The target was a DUF952 domain-containing protein from Diaporthales: MPAPSVLPEFVYKIVDSAPPSPLPRVFPPSDLDKQDGFIHLSTGRQVPITAGLFFASHTTLWLIKIRLAALTAEPATGNMVKWDDPPNDNDGCPHLYGNFGAVEVDSVQEFERKTGCSAGGYGQDEEWKDVFAASKWLE

The starting binder was a nanobody (VHH): QLQLVESGGGLVQAGGSLRLSCTASGSSENLGWFRQGPGKEREFVAVINMNSGFTYYVDSVKGRFTISRDNAKNTLYLQMNSLKSEDTAVYYCAADARELYYYRYWGKGTRVTVSS

Modelled complex:
């Protein structure tokens, strides 16, 4: 599975509960990460799509912004980043075989989407794509 | 365990329309369409969350293709309008998304040929 032709500077972990503050040296993997044997990450372009598909019911999300180069900067960790989605897309999601934590993280940002007080459709819920499109922090 | 059966493929002239269907043997939250053109790797086309109705499309089909669902029938649709020769491909239904492009179950595909 080929990586993107131009690697992004940052990749992101989307979580649905506030990360520990301060961040631990090893951020705990999700149940999905444990099942698949790698940590699921997203590029900035993928975040709005992933949130819309998998987090549509959530009104608050946190993004952990991770320096891609930092994930493999220390060879002794054995960390590898692979773009190894099944053979159906060259621009797959980044998969971290290994761990990340406070050392690799640039910053964490909380995002809220506004939900309307809708009995009969008064307000429209914000969609995650629109929330993230407004962010200058998400690269 | 989850079986997917595509239908509705065929030969159509450029500028024409075609509707693909995919029937699933059980429920799944995210269902999508992929396609593989001649000599190309399989590529993402569109996805829908069957519960929320959220959709996402590859840029090349936006405004021309519409993904939709019928939850009572566990059926996924792809309405393809303004077809172009580059839309010629085998179209695959995919289910049980683990990630945006990572799906567990796949149909056998239905062939779409767009003639000029």
């Amino acid at each position: 599975m080929p990586a993107p032709s131009v690697l992004p500077e940052f990749v992101y972990k989307i979580v649905d509960s506030a990360p520990p503050s301060p961040l631990p040296r090893v951020f705990p993997p999700s149940d999905l990460d444990k099942q698949d044997g790698f940590i699921h990450l997203s590029t900035g372009r993928q975040v709005p799509i992933t949130a819309g598909l998998f987090f549509a019911s959530h009104t608050t999300l946190w993004l952990i912004k991770i320096r891609l180069a930092a994930l493999t900067a220390e060879p002794a960790t054995g960390n590898m980043v692979k773009w190894d989605d099944p053979p159906n897309d060259n621009d797959g999601c980044p998969h971290l075989y290994g761990n990340f934590g406070a050392v690799e993280v640039d910053s964490v940002q909380e995002f809220e989407r506004k939900t309307g007080c809708s009995a009969g459709g008064y307000g429209q819920d914000e969609e995650w794509k629109d929330v993230f499109a407004a962010s200058k922090w998400l690269e | 365990q989850l079986q997917l059966v595509e239908s509705g493929g065929g030969l159509v002239q450029a500028g024409g329309s075609l509707r693909l269907s995919c029937t699933a043997s059980g429920s799944s939250e995210n269902l999508g369409w992929f396609r593989q053109g001649p000599g190309k790797e399989r590529e993402f086309v569109a996805v829908i969350n069957m519960n929320s109705g959220f959709t996402y499309y590859v840029d090349s089909v936006k405004g021309r293709f519409t993904i939709s669902r019928d939850n009572a029938k566990n059926t996924l649709y792809l309405q393809m309008n303004s077809l172009k020769s580059e839309d010629t491909a085998v179209y695959y239904c995919a289910a049980d998304a683990r990630e945006l492009y990572y799906y567990r179950y796949w149909g056998k595909g239905t062939r779409v040929t767009v003639s000029s």

The site combined a largely hydrophobic helical patch (target I49, L53 and F54) with a more polar region around target H40, C93 and H95, bordered by the acidic D36, D85 and D91. Binder residues 97 to 102, in the CDR3 loop, reached across both.

Numbering runs sequentially along each chain, without an antibody scheme, and all mutations were in the binder. Every structure and binding outcome here was computed, not measured.

## Trial 1: Y101F

The first mutation was Y to F at position 101, where the tyrosine rested against target G92. Taken alone, this variant was predicted to bind less tightly than the running best, still the starting design. The phenylalanine lay against target P86 and P87, and binder Y102 lost its contact with P86. The hydroxyl may have helped position the ring beside this polar loop.

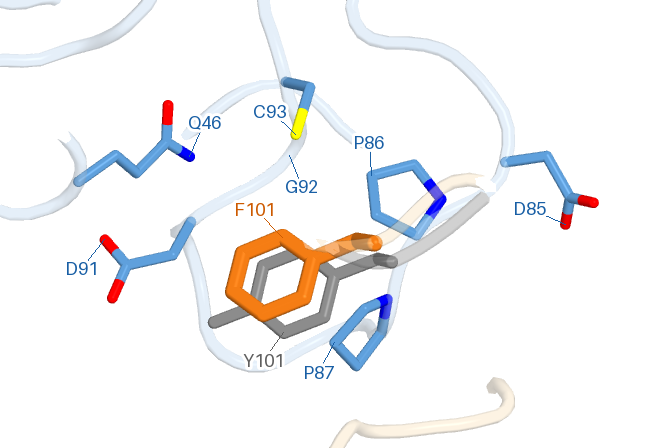
Y101F near target P86, P87 and G92, with the old side chain gray, the new one orange and target residues blue. Only one of the repeated predictions is pictured each time, with dashes for its possible hydrogen bonds; the text follows the consensus of the predictions, so the two can differ.

## Trial 2: L100I

Next came L to I at position 100, whose leucine touched target I49. The predicted call was far better, and the variant became the running best. Isoleucine kept that contact and added target Q46 and C93. The two side chains are the same size, so the gain probably came from shape: isoleucine branches closer to the backbone.

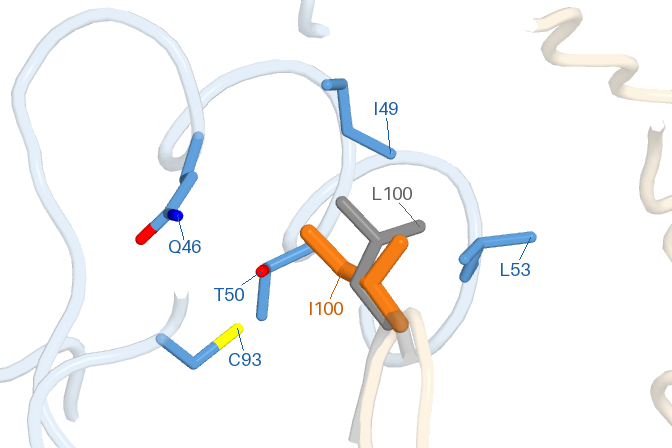
L100I with target Q46, I49 and C93.

## Trial 3: I100V

I to V at position 100 shortened the side chain lying against target Q46, I49 and C93. The computed binding verdict was much worse, so isoleucine stayed. Valine touched only target I49 and T50, and binder R98 lost its hydrogen bond to target Q35. Early branching was apparently insufficient without isoleucine's reach.

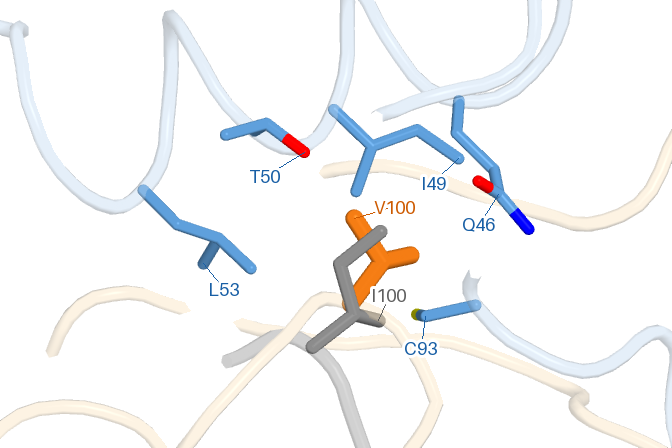
I100V with target Q46, I49, T50 and C93.

## Trial 4: A97L and E99H

This trial combined A to L at position 97 with E to H at position 99. The alanine touched target F54, while the glutamate hydrogen-bonded to target H40 and H95. With both mutations, affinity was expected to fall sharply, and neither was kept. The binder could not be placed reliably, leaving no contacts to explain the result.

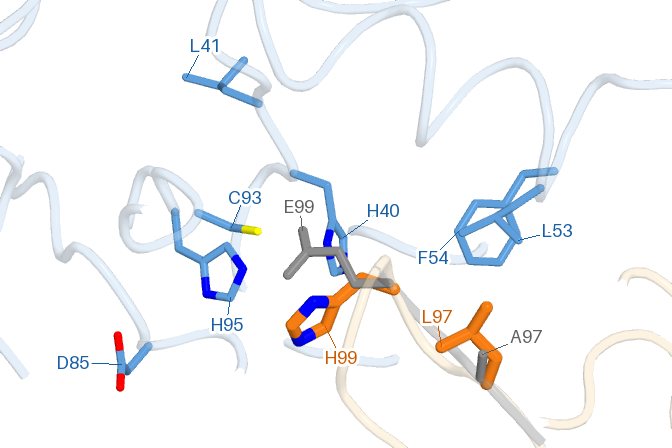
A97L and E99H with target H40, F54 and H95.

## Trial 5: R98W

R to W at position 98 replaced an arginine that made a hydrogen bond to target Q35 and a salt bridge to target D36. The model expected binding to fall, and arginine remained. Tryptophan leaned on target H40 instead, which probably could not repay the loss of those polar interactions.

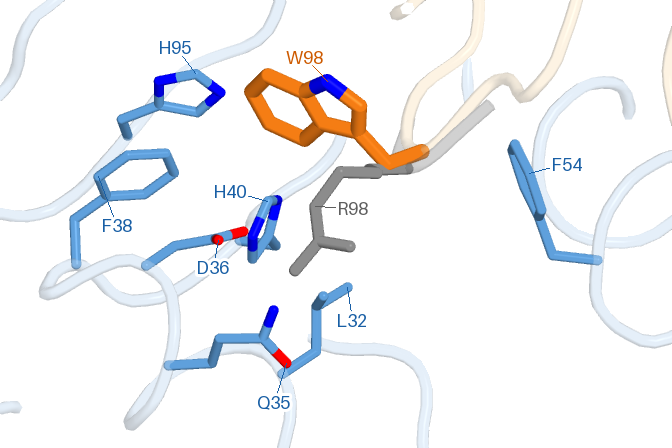
R98W with target Q35, D36 and H40.

## Trial 6: Y102R

Y to R at position 102 changed a residue that only grazed target D36 and D85. On its own, this mutation was predicted to tighten binding, and it joined the running best. Arginine lay against target F38 and formed a salt bridge with D85, suggesting that a positive charge suited this acidic edge. Elsewhere, binder E43 gained a hydrogen bond to target N88, while binder R98 lost its salt bridge.

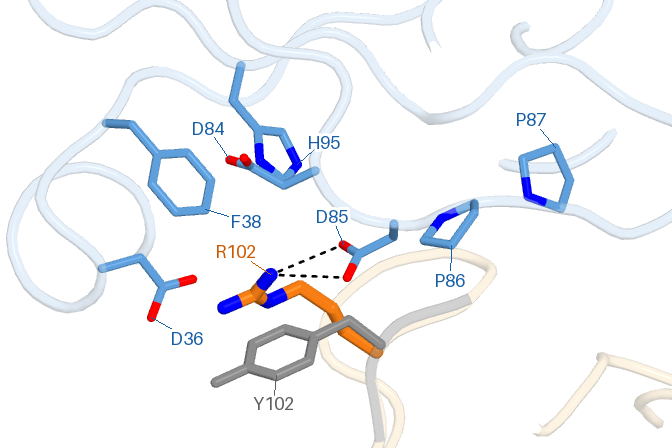
Y102R with target D36, F38 and D85.

## Trial 7: R104D

R to D at position 104 reversed the charge of a residue with no stable target contact. The predicted call was far worse, and the running best stood. Aspartate made no stable contact either, but the binder shifted, separating its A97 from target F54 and breaking the hydrogen bond from its E99 to target H40. New contacts formed elsewhere but apparently did not compensate. The effect was presumably indirect, perhaps through the shape of CDR3.

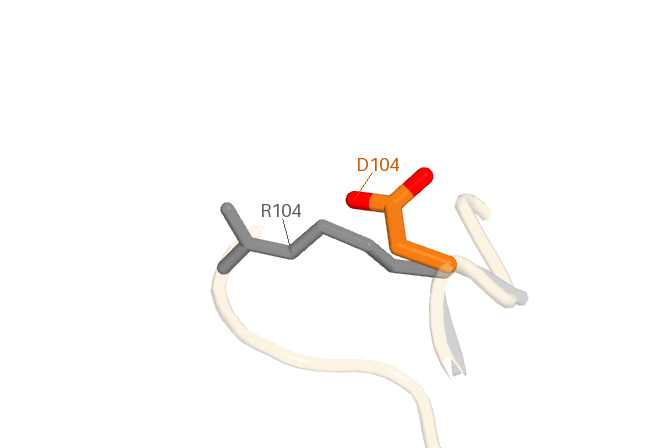
R104D, with the old binder laid onto the new pose and no target residue close enough to draw.

## Trial 8: E99S

S replaced E at position 99, where glutamate hydrogen-bonded to target H40 and H95 but also sat near the like charge of target D85. The modelled verdict was weaker binding, so glutamate was retained. Serine only brushed target F54, D85 and C93, and binder I100 and R102 each lost some packing. The hydrogen bonds seemed to be worth more than any relief from repulsion.

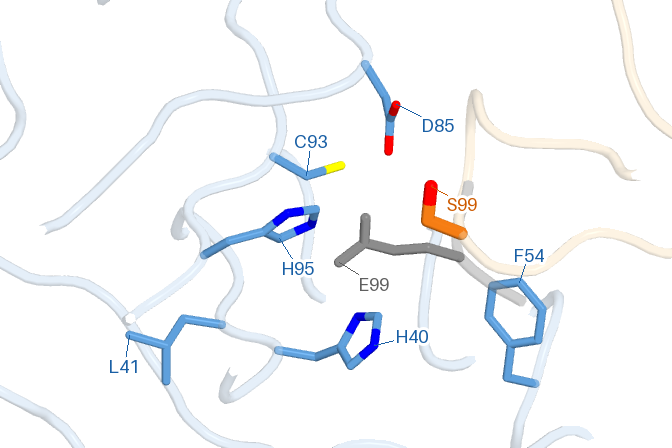
E99S with target H40, D85 and H95.

## Trial 9: N30V and E99T

N to V at position 30, in CDR1, was paired with E to T at position 99. The asparagine hydrogen-bonded to the backbone of target L53, and the glutamate to both target histidines. With this pair, affinity was expected to drop, and the variant was set aside. Valine touched target L53 and F54, while threonine merely rested on target H40. Lost hydrogen bonds were a plausible cause, but the trial could not apportion blame.

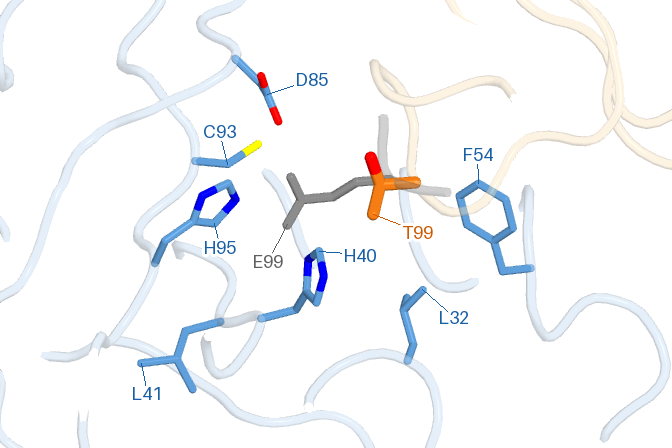
E99T with target H40, C93 and H95.

## Trial 10: E99H

E to H at position 99 now came alone, again replacing the partner of target H40 and H95. The model expected binding to fall steeply, and glutamate stayed. Histidine hydrogen-bonded to target D85 instead, while binder I100 lost target C93 and binder R102 lost target F38. A carboxylate able to accept hydrogen bonds from both histidines appeared hard to replace.

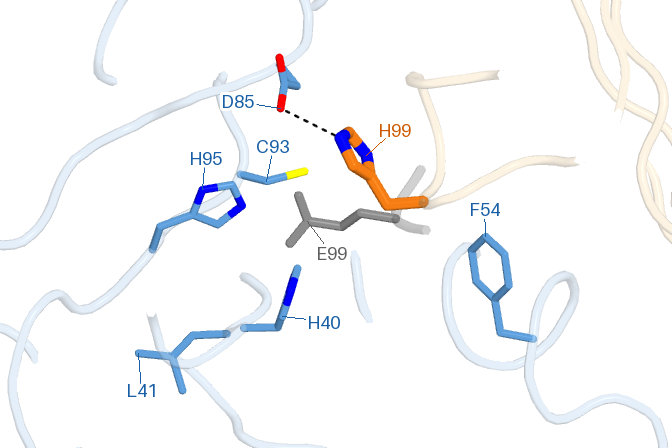
E99H with target H40, D85 and H95.

## Trial 11: I100F

I to F at position 100 put a ring where isoleucine touched target Q46, I49, L53 and C93. Taken alone, the variant was predicted to bind far less tightly than the running best and was dropped. Phenylalanine kept all but Q46, yet binder F54 lost target I49 and binder R102 lost target F38. Its bulk probably disturbed the surrounding fit.

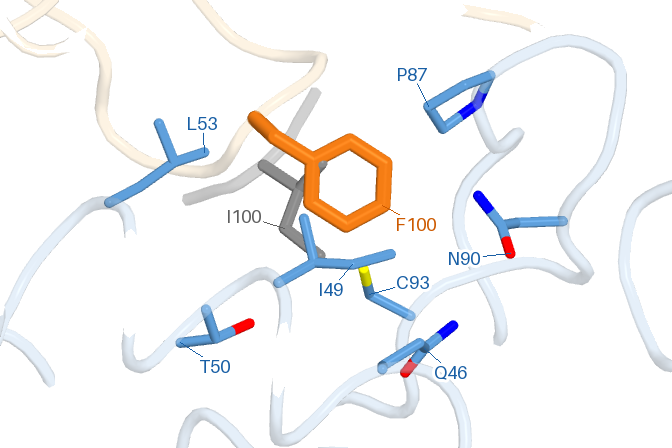
I100F with target Q46, I49, L53 and C93.

## Trial 12: N30V and R104D

N to V at position 30 was combined with R to D at position 104. The asparagine touched target L53 and hydrogen-bonded to its backbone, while the arginine had no lasting contact. The computed call was better, and both mutations entered the running best.

Valine lay against target L53 and F54, and aspartate still had no steady partner. Binder R98 regained its salt bridge to target D36 and binder Y101 gained a hydrogen bond to target D91, though binder E43 lost its bond to target N88. Only the valine distinguished this variant from trial 7, so it helped in the presence of D104, perhaps through hydrophobic packing. Whether it would help alone was untested.

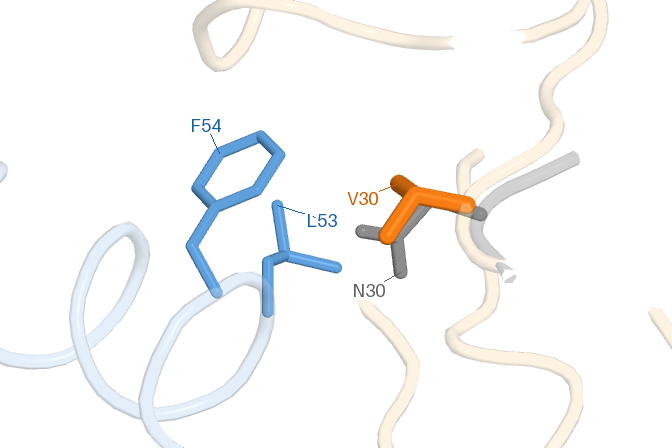
N30V with target L53 and F54.

## Trial 13: Y101K

Y to K at position 101 removed a tyrosine that now touched target D85, D91 and C93 and hydrogen-bonded to D91. The predicted binding verdict was worse, so tyrosine was kept. Lysine touched target P86 and formed salt bridges with target D89 and D91, but binder R98 and R102 lost some packing. Charge pairing apparently could not replace the ring and its hydroxyl.

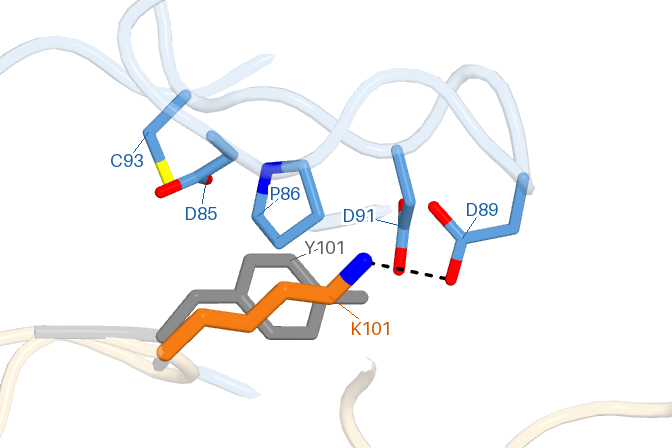
Y101K with target P86, D89 and D91.

## Trial 14: N51D and I100L

N to D at position 51, in CDR2, accompanied I to L at position 100. The asparagine had no consistent target contact, and the isoleucine touched target Q46 and I49. With both, affinity was expected to fall greatly, and neither was carried forward. Leucine sat against target L32, H40 and F54 instead, and binder R98 and Y101 lost their bonds to target D36 and D91, respectively. This agreed with trial 2, although a contribution from position 51 could not be excluded.

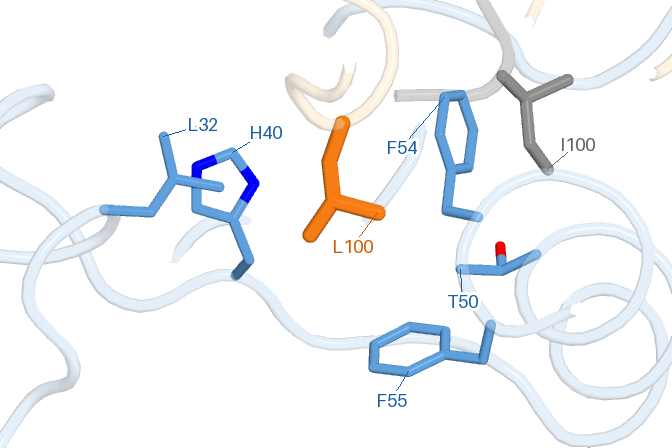
I100L with target L32, H40 and F54, the old binder laid onto the new pose.

## Trial 15: Y56T

Y to T at position 56, at the edge of CDR2, replaced a tyrosine that hydrogen-bonded to target R45 and touched target I49. The model expected a large drop in binding, and tyrosine remained. Threonine still touched I49 but lost R45, and the binder shifted, costing its A97 and R98 contacts. Threonine's hydroxyl probably lacked the reach to anchor this side.

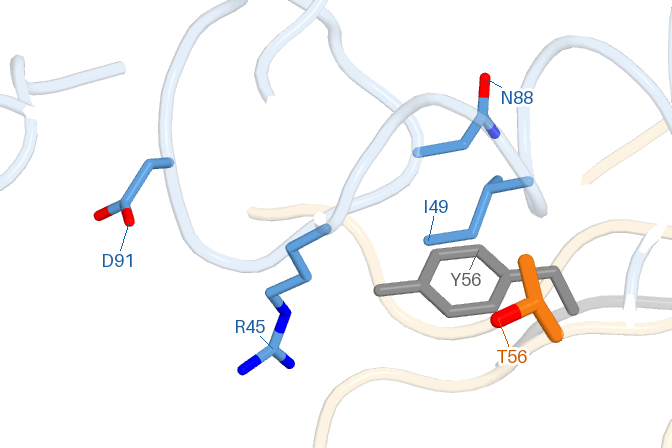
Y56T with target R45 and I49.

## Trial 16: R102L

R to L at position 102 removed an arginine that lay against target F38 and H95 and paired with target D85. By itself, the mutation was predicted to weaken binding greatly, and it was not kept. Leucine only skimmed target D36 and H40. The binder moved, breaking hydrogen bonds from its Y56 to target R45 and its E99 to target H40. As in trial 6, a long, positive side chain seemed to suit this spot.

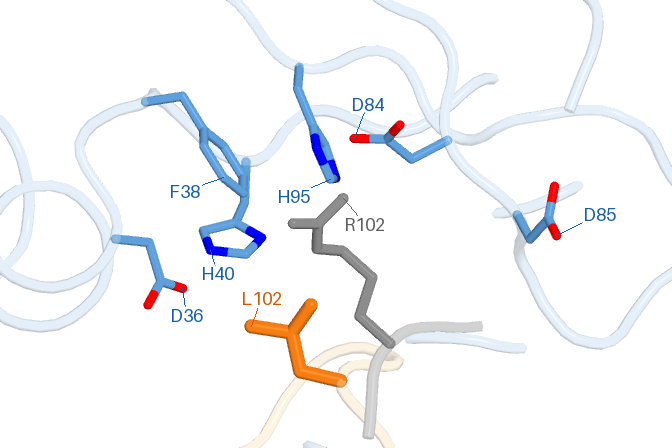
R102L with target F38, D85 and H95.

## The best design

The variant from trial 12 ranked highest overall: QLQLVESGGGLVQAGGSLRLSCTASGSSEVLGWFRQGPGKEREFVAVINMNSGFTYYVDSVKGRFTISRDNAKNTLYLQMNSLKSEDTAVYYCAADAREIYRYDYWGKGTRVTVSS

It carried N30V, L100I, Y102R and R104D. Its interface was modelled with confidence, and it was predicted to bind far better than the start.

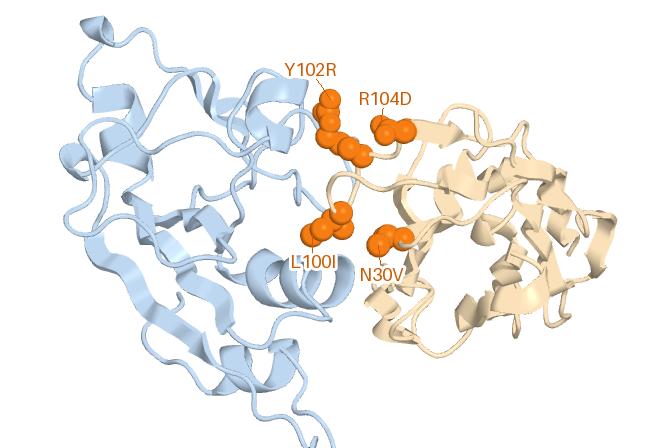
The final complex, with the target pale blue, the binder pale orange and side chains that differ from the start as orange spheres.

## What the target wants

The predictions favored an interface carried by binder positions 98 to 102. Arginines at 98 and 102 paired with target D36 and D85, and glutamate at 99 bridged target H40 and H95 despite the nearby negative charge. Position 100 did best with isoleucine against target Q46 and I49, and 101 with tyrosine along the acidic loop. Outside CDR3, the predictions favored tyrosine at 56, reaching target R45, and valine at 30 on the hydrophobic patch, the latter supported only alongside aspartate at 104.

They disfavored shortening, enlarging or rebranching the side chain at 100, putting serine or histidine at 99, trading either interface arginine for a hydrophobic residue, and replacing the tyrosines at 56 or 101. They also warned against reversing the charge at 104 alone, even though that residue made no steady contact with the target.